What does a binder meet at this site? Its most distinctive feature is a phenylalanine on a target helix, an oily aromatic ring with a tyrosine one helical turn away. The target is an adenylate/guanylate cyclase domain-containing protein from Cyanophyceae, possibly shown here as a single domain. The binder is a minibinder of 63 residues.

Target sequence: MILAIDLPFQIIIIYLKKRLKNGEKNIAEQVSNVTVLFSDLHHFTQLYQSMSAQEVVAVLNEMVTAFDEMAEKYGIDKIKTIGDGYMAACGLSVPRLDREKRMVEFAVEMLAFVRRFSYEKGLHLDLRIGINSGDVVAGIMGKNKMLYDVWGDTVNIANQLRSACPPGAIMVSQNICDRLQDLYEFEPIGEIQEPGKQKLLAWQLRSTQQPVNATATKEWKSEK

Starting binder sequence: SNEKFWKALEENWPIIELFFSLYEFIIEFIEKYKDDPEKSEKAKKFLADVEKLFIEFLEKNFQ

This is the structural model for those sequences.
């Protein structure tokens, strides 16, 4: 966790020191077959230009609370919030054969929620979502799993997909596409590459394709 | 007490993490737009308001 220099320094240090004083060591383990999701908010800067700090915090808290409830519903491990983003993993705490399907279902519900939530609040927010599967290194930093984190190439690829993702869309790696092509249609995007990063093949979930289950009726097609 | 502090921290961690995440986002925005006084000064004022709100939250929930 990176702390900004303008926050009341003593308050942050007191809370972090208490969490670290319990003496538990971070345990880093390699975990196979984990699906990782990153998201962030499109137009988040417009929130604080037109709203008070109290209003912005309330909006974000309501949204993250909803994401946490959805994650629990789909058996997804919340990892952390990062700036205006959300990071989650499936198959981390409990191995799951259907981890990719669960994560895409979660992502679809997140998009639908944010669009409905944004409309009801008179806001112009939308999500960008990147998803990838692979092996990760996982660790618990501090006591009681308050700083559960994952890292490695699998995580970096999911973040690259999020960074390249247009608003209101879900971009996935080749391995997600290969696993789920019988349930969803994916549009090929082709190679994407950030400066200094590896090239990767990306696919975008077509907004008109859904599994035949309860989440299909909550999703609207992604329009401007 | 130490035990009461940890319980309060665990119960409030989601909102505390949100404050940290928001603060980090605004700091990065200020740096990105340091050559645009209208945007950067407005963001600095907003950050001060977030800091005030966070302090008030801590005083209410950890006293």

Those two target aromatics are F44 and Y48. The binder lays two helices over the site. In the starting model, helix 1 places L22 and F25 against target F44 and sets E17 beside target K78, a positive charge on a strand. Helix 2 adds F46 against target Y48, A53 and V56. Structures and outcomes alike are computer predictions; nothing here comes from a laboratory measurement of binding.

Each round tries one or more replacements on the template, the best design so far.

**Round 1: P14Q + K42P**

What happens when helix 1 trades a proline for glutamine at position 14, and helix 2 trades a lysine for proline at position 42?

Result: Predicted binding is improved, and both replacements join the template. P14 has no lasting target contact, whereas Q14 rests against target V64. K42 loses its hydrogen bond to the backbone of target Q49, though P42 still touches that residue. The binder also shifts in the model. One likely factor is that glutamine suits a helix better than proline, but the two changes are not separated.

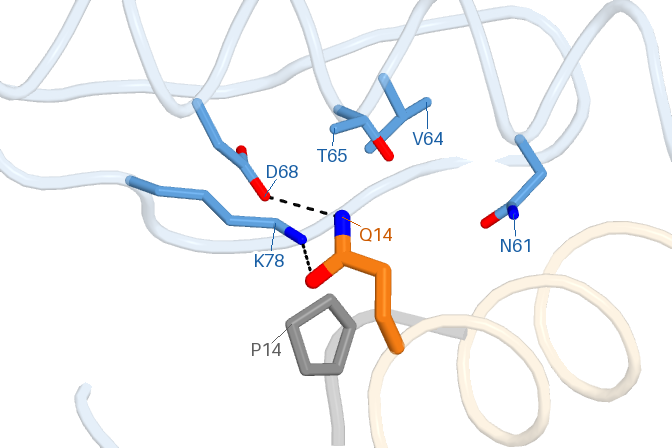
Close-up of P14Q, with the old side chain gray, the new one orange and target residues N61, V64, T65, D68 and K78 blue. In every panel, a dashed line is a polar contact in that particular model; the discussion ignores those that don't recur across predictions.

**Round 2: F5M + S21D**

Can helix 1 take methionine for phenylalanine at position 5 and aspartate for serine at position 21?

Result: Predicted binding is reduced, so the template stays as it is. F5 packs against target L7 and I11; M5 manages only a faint touch on target I14. D21 keeps the hydrogen bond to target T81 but loses contact with target I82. The lost oily contact at position 5 probably contributes, though the round cannot say which replacement matters more.

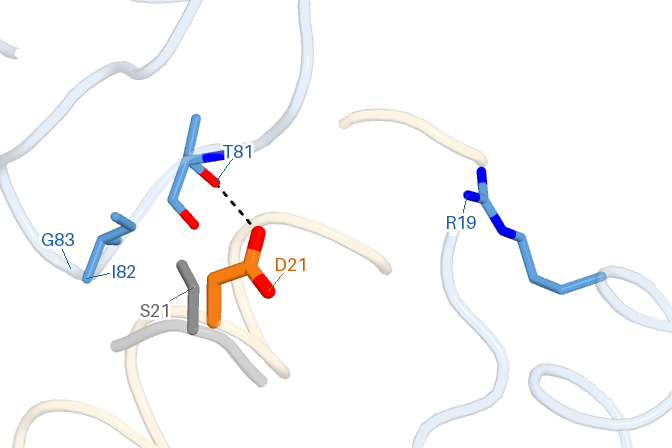
Close-up of S21D, with target residues R19, T81, I82 and G83.

**Round 3: E38Q + F46Y**

On helix 2, what do a neutral glutamine at position 38 and an added hydroxyl at position 46 do?

Result: Predicted binding is reduced, and neither replacement is kept. F46 packs on target F44, Y48, A53 and V56. Y46 leaves F44 and V56, and instead hydrogen-bonds to the backbone of target M51, S52 and A53. Q38 drops a slight contact with target Q49. Perhaps the new polar bonds do not repay the lost oily packing, but the pair is tested together.

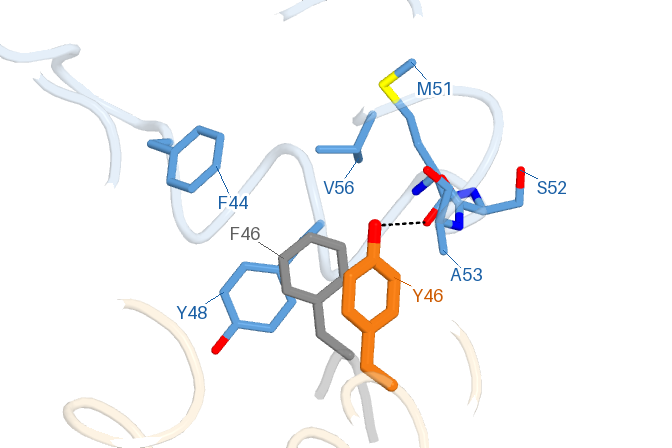
Close-up of F46Y, with target residues F44, Y48, M51, S52, A53 and V56.

**Round 4: E17R + F29L**

What if helix 1 reverses its charge at position 17 and swaps an aromatic ring for leucine at position 29?

Result: Predicted binding is reduced, and the template is unchanged. E17 forms a salt bridge with target K78. R17 cannot, since both side chains are positive, and it hydrogen-bonds to the backbone of target I79 instead. L29 actually settles more firmly on target Y48 than F29 does. The lost charge pairing is therefore the likelier cause, without being proven.

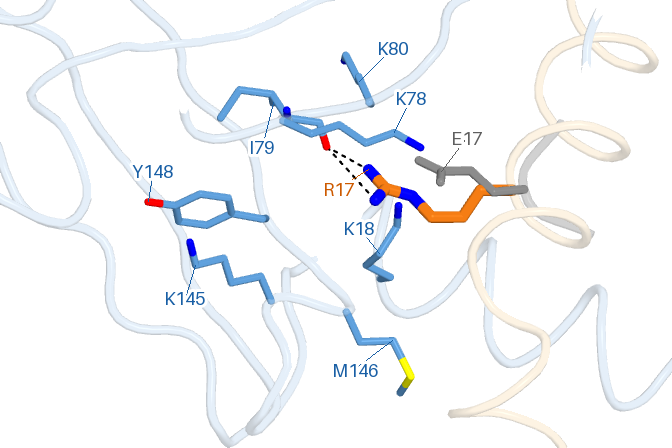
Close-up of E17R, with target residues K18, K78, I79, K80, K145, M146 and Y148.

**Round 5: L53N + I55M**

Does helix 2 tolerate a polar asparagine at position 53, alongside methionine for isoleucine at position 55?

Result: Predicted binding is reduced, so both are dropped. L53 packs on target A53, Q54 and V57; N53 keeps the first two and loses V57. Position 55 has no lasting target contact before or after. The binder shifts, and binder D49 gains a hydrogen bond to the backbone of target A53. A polar side chain probably suits the oily V57 less well than leucine does.

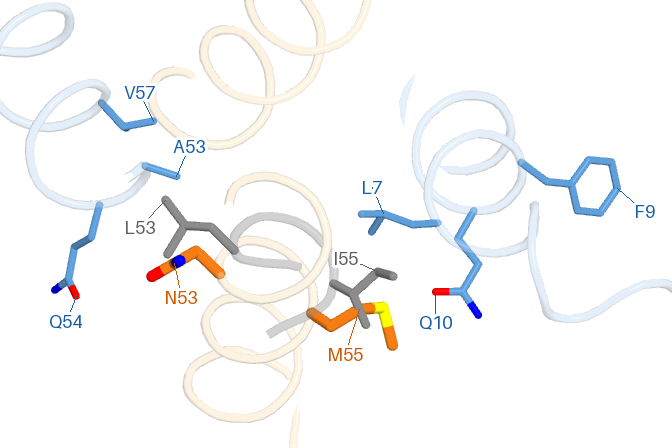
Close-up of L53N and I55M, with target residues L7, F9, Q10, A53, Q54 and V57.

**Round 6: L22F**

Would a larger, aromatic side chain at position 22 of helix 1 make more of target F44?

Result: Predicted binding is greatly reduced, and L22 stays. In the template, L22 packs on target F44, L60 and G83. With F22, the prediction no longer settles on a trustworthy arrangement, so its contacts cannot be read. Since this is the only replacement, the loss belongs to it; the extra bulk may be hard to accommodate.

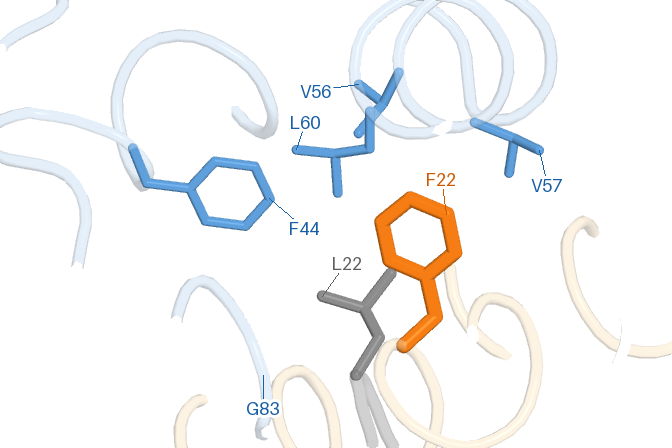
Close-up of L22F, with target residues F44, V56, V57, L60 and G83.

**Round 7: F25W**

One turn along helix 1, what does tryptophan do in place of phenylalanine at position 25?

Result: Predicted binding is improved, and W25 joins the template. F25 packs on target F44 and G83. W25 keeps both and adds target Y48. The larger aromatic surface probably helps by spanning the two target rings, and because nothing else changes, the gain belongs to this replacement.

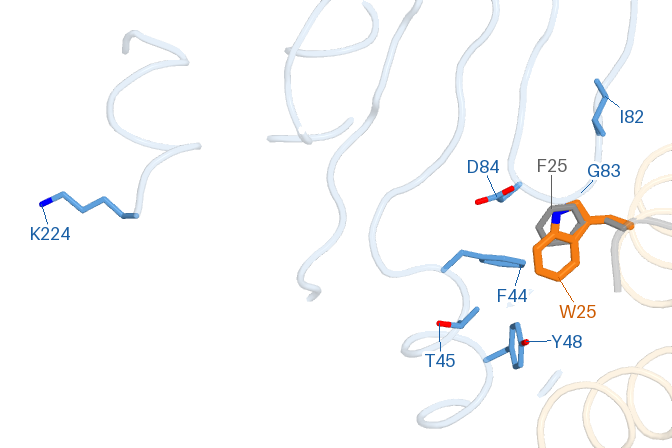
Close-up of F25W, with target residues F44, T45, Y48, I82, G83, D84 and K224.

**Round 8: L18I + F46M + L53F + F62L**

Can four oily positions, one on helix 1 and three on helix 2, be reshuffled at once?

Result: Predicted binding is greatly reduced, and all four are rejected. M46 loses target F44 but keeps Y48, A53 and V56. I18 and F53 hold the same target residues as the leucines they replace, while L62 gains target I12. Elsewhere, binder E17 loses its salt bridge with target K78. That lost charge pairing may contribute, but the round cannot assign blame to any one replacement.

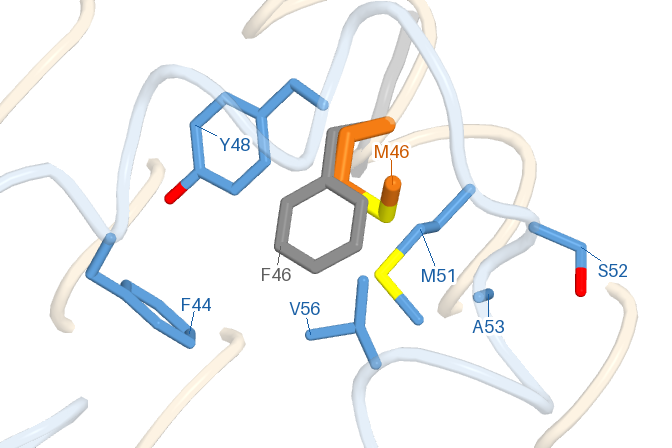
Close-up of F46M, with target residues F44, Y48, M51, S52, A53 and V56.

**Round 9: L18F + F29L**

How does helix 1 respond to a ring added at position 18 and a ring removed at position 29?

Result: Predicted binding is greatly reduced, and the template stands. L18 packs on target L60 and N61; F18 keeps L60, gains V57 and loses N61. Binder Q14 loses its hydrogen bonds to target N61 and T65 and its contact with V64. L29 keeps target T45 and adds Y48. The bulkier F18 may disturb its neighbor Q14, though the two replacements arrive together.

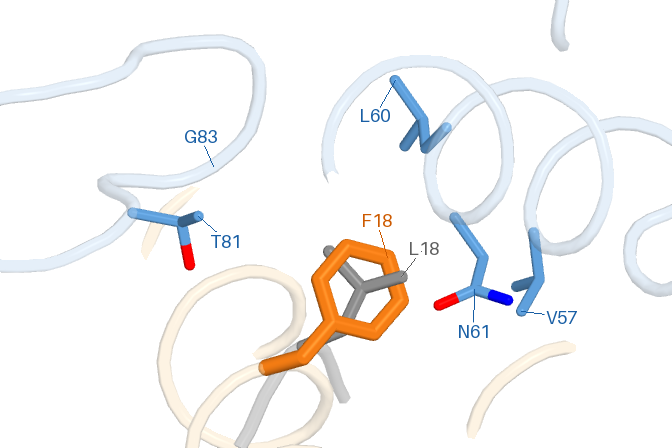
Close-up of L18F, with target residues V57, L60, N61, T81 and G83.

**Round 10: Q14E + E17F + W25F + A43L**

What follows from changing three helix 1 positions, 14, 17 and 25, together with position 43 on helix 2?

Result: Predicted binding is greatly reduced, and none is kept. The template has Q14 bonded to target N61 and T65, E17 paired with K78, W25 on F44, Y48 and G83, and A43 on Y48. The new model has no reliable arrangement to compare. Phenylalanine cannot replace the charge of E17, a plausible part of the loss, but the four effects are inseparable.

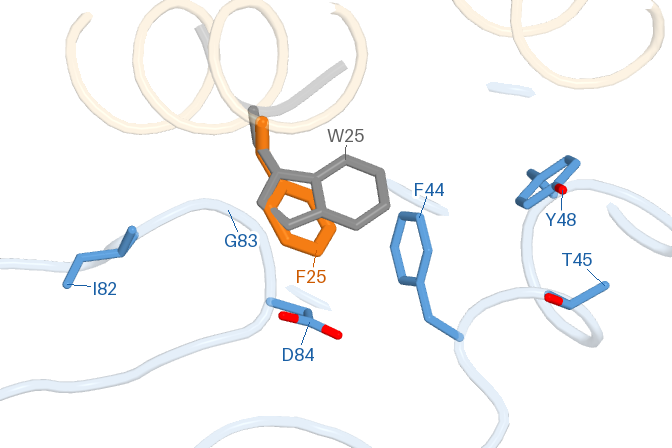
Close-up of W25F, with target residues F44, T45, Y48, I82, G83 and D84.

**Round 11: E10K + I26L + F29Y + K52A**

Do three helix 1 replacements, at positions 10, 26 and 29, combine well with alanine at position 52 of helix 2?

Result: Predicted binding is improved, and all four join the template. The contacts do not explain why. Positions 10, 26 and 52 have no lasting target contact before or after, and Y29 rests on target T45 just as F29 does. The binder shifts, with binder F20 leaving target I12 and binder F46 leaving target F44. Credit stays with the group.

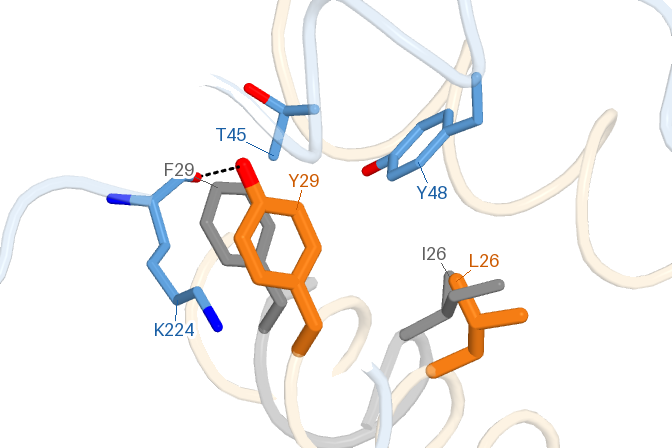
Close-up of F29Y and I26L, with target residues T45, Y48 and K224.

**Round 12: W6E + Q63N**

What do a negative charge near the start of helix 1 and a shorter polar side chain in the final loop contribute?

Result: Predicted binding is improved, and both replacements enter the template. W6 has no lasting target contact, while E6 forms a salt bridge with target R19. N63 now touches target I2, and nearby binder L58 and E59 reach target L3 and I5. The opposite charges of E6 and R19 offer a likely reason, but N63 may share the credit.

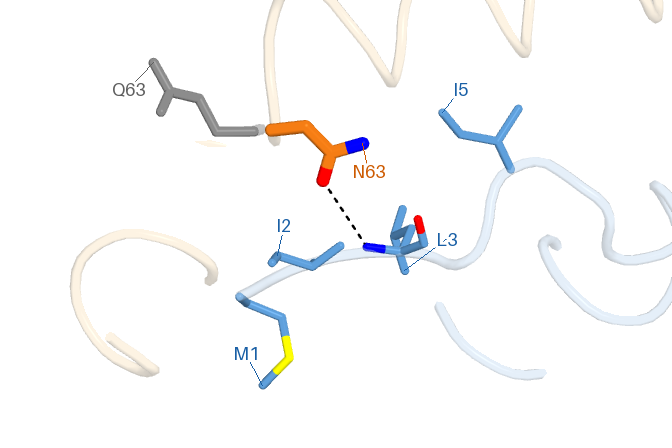
Close-up of Q63N, with target residues M1, I2, L3 and I5.

**Round 13: I15V + L18I**

Are slightly different aliphatic side chains at positions 15 and 18 of helix 1 any better?

Result: Predicted binding is essentially unchanged, and the template is retained. V15 touches target N61 more lightly than I15 does, while I18 keeps L18's contacts with target L60 and N61. Such similar oily side chains plausibly do much the same job here.

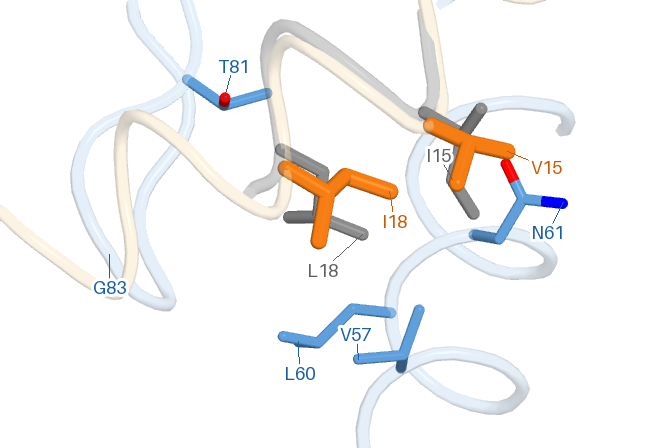
Close-up of L18I and I15V, with target residues V57, L60, N61, T81 and G83.

**Round 14: L18I + E24D**

What if isoleucine at position 18 is paired with a shorter acid at position 24, also on helix 1?

Result: Predicted binding again holds level, so the template does not move. I18 still packs on target L60 and N61, and D24 preserves E24's salt bridge with target K17. Keeping the negative charge probably explains why the shorter side chain is tolerated.

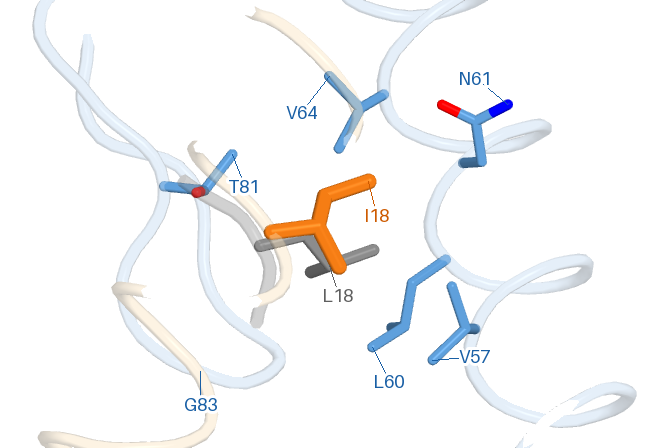
Close-up of L18I, with target residues V57, L60, N61, V64, T81 and G83.

**Round 15: L22F**

Does phenylalanine at position 22 fare differently now that its surroundings have changed?

Result: Predicted binding is greatly reduced, and leucine remains. This time F22 is placed clearly, on the same target residues as L22: F44, L60 and G83. Yet binder E17 loses its hydrogen bond to the backbone of target T81, and binder S21 loses a backbone-to-backbone bond with target G83. The larger ring may disturb these neighbors.

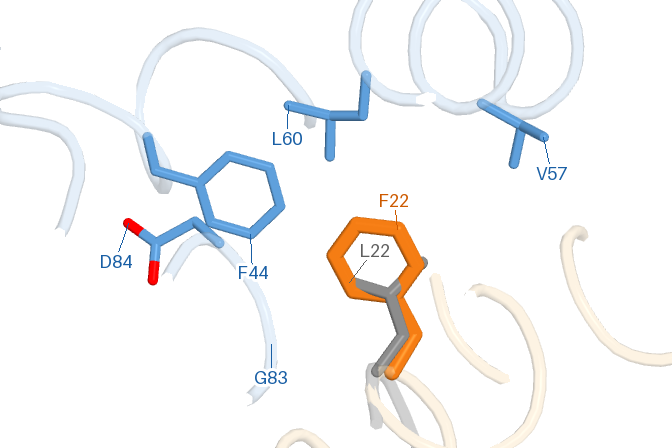
Close-up of L22F, with target residues F44, V57, L60, G83 and D84.

**Round 16: L9F + Y29I**

Can helix 1 gain a ring at position 9 while giving one up at position 29?

Result: Predicted binding is reduced, and neither replacement is carried forward. L9 packs on target L20; F9 only grazes target M146. Y29 rests on target T45, whereas I29 makes a slight contact with target Y48. Binder L58 also leaves target L3. Weaker packing is a reasonable explanation, shared between the two changes.

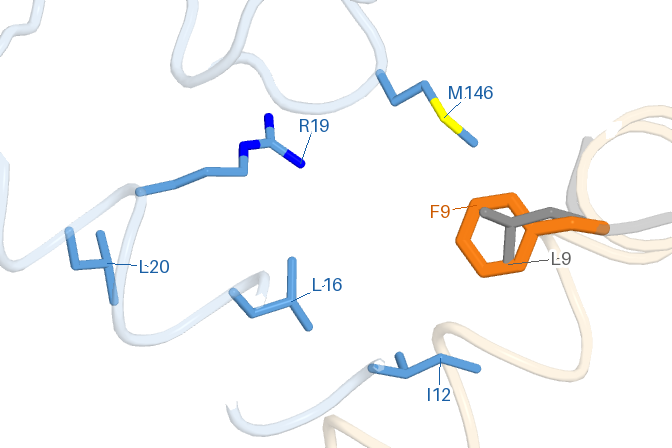
Close-up of L9F, with target residues I12, L16, R19, L20 and M146.

**Which design finishes best?**

The template after round 12 remains the best. It carries P14Q, K42P, F25W, E10K, I26L, F29Y, K52A, W6E and Q63N, and its predicted binding is far better than the starting design's.

Final binder sequence: SNEKFEKALKENWQIIELFFSLYEWLIEYIEKYKDDPEKSEPAKKFLADVEALFIEFLEKNFN

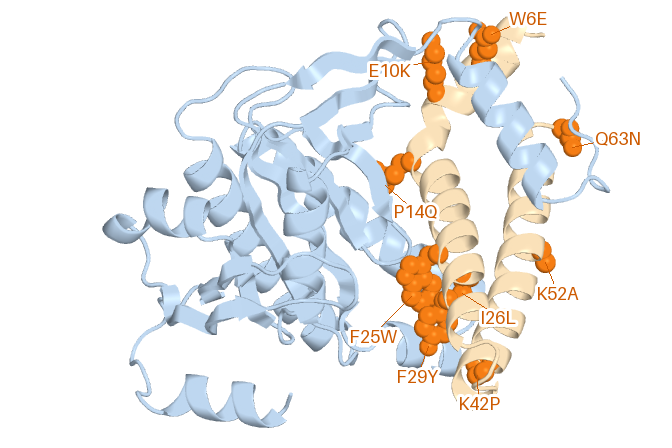
The whole final complex, with the target pale blue, the binder pale orange and the side chains that differ from the start as orange spheres.

**What does this target want from a binder?**

The predictions favor an oily helix 1 core with exact sizes. Position 22 wants leucine against target F44, L60 and G83; phenylalanine fails there twice on its own. Position 25 wants tryptophan across target F44, Y48 and G83. At position 18, leucine or isoleucine appears to serve, while phenylalanine is doubtful.

Around that core, charge should match. Glutamate at 17 faces target K78, an acid at 24 faces K17, and glutamate at 6 faces R19. Arginine or phenylalanine at 17 appears only in losing combinations. Glutamine at 14 can bond to target N61 and T65.

On helix 2, phenylalanine at 46 and leucine at 53 look like the safer choices for the oily patch around target A53, V56 and V57, although every alternative there is tested in company. The same caution covers position 29, where tyrosine belongs to a winning group and leucine and isoleucine to losing ones. What to avoid, then, is extra bulk at 22, a lost negative charge at 17, and polar groups placed against oily target surface.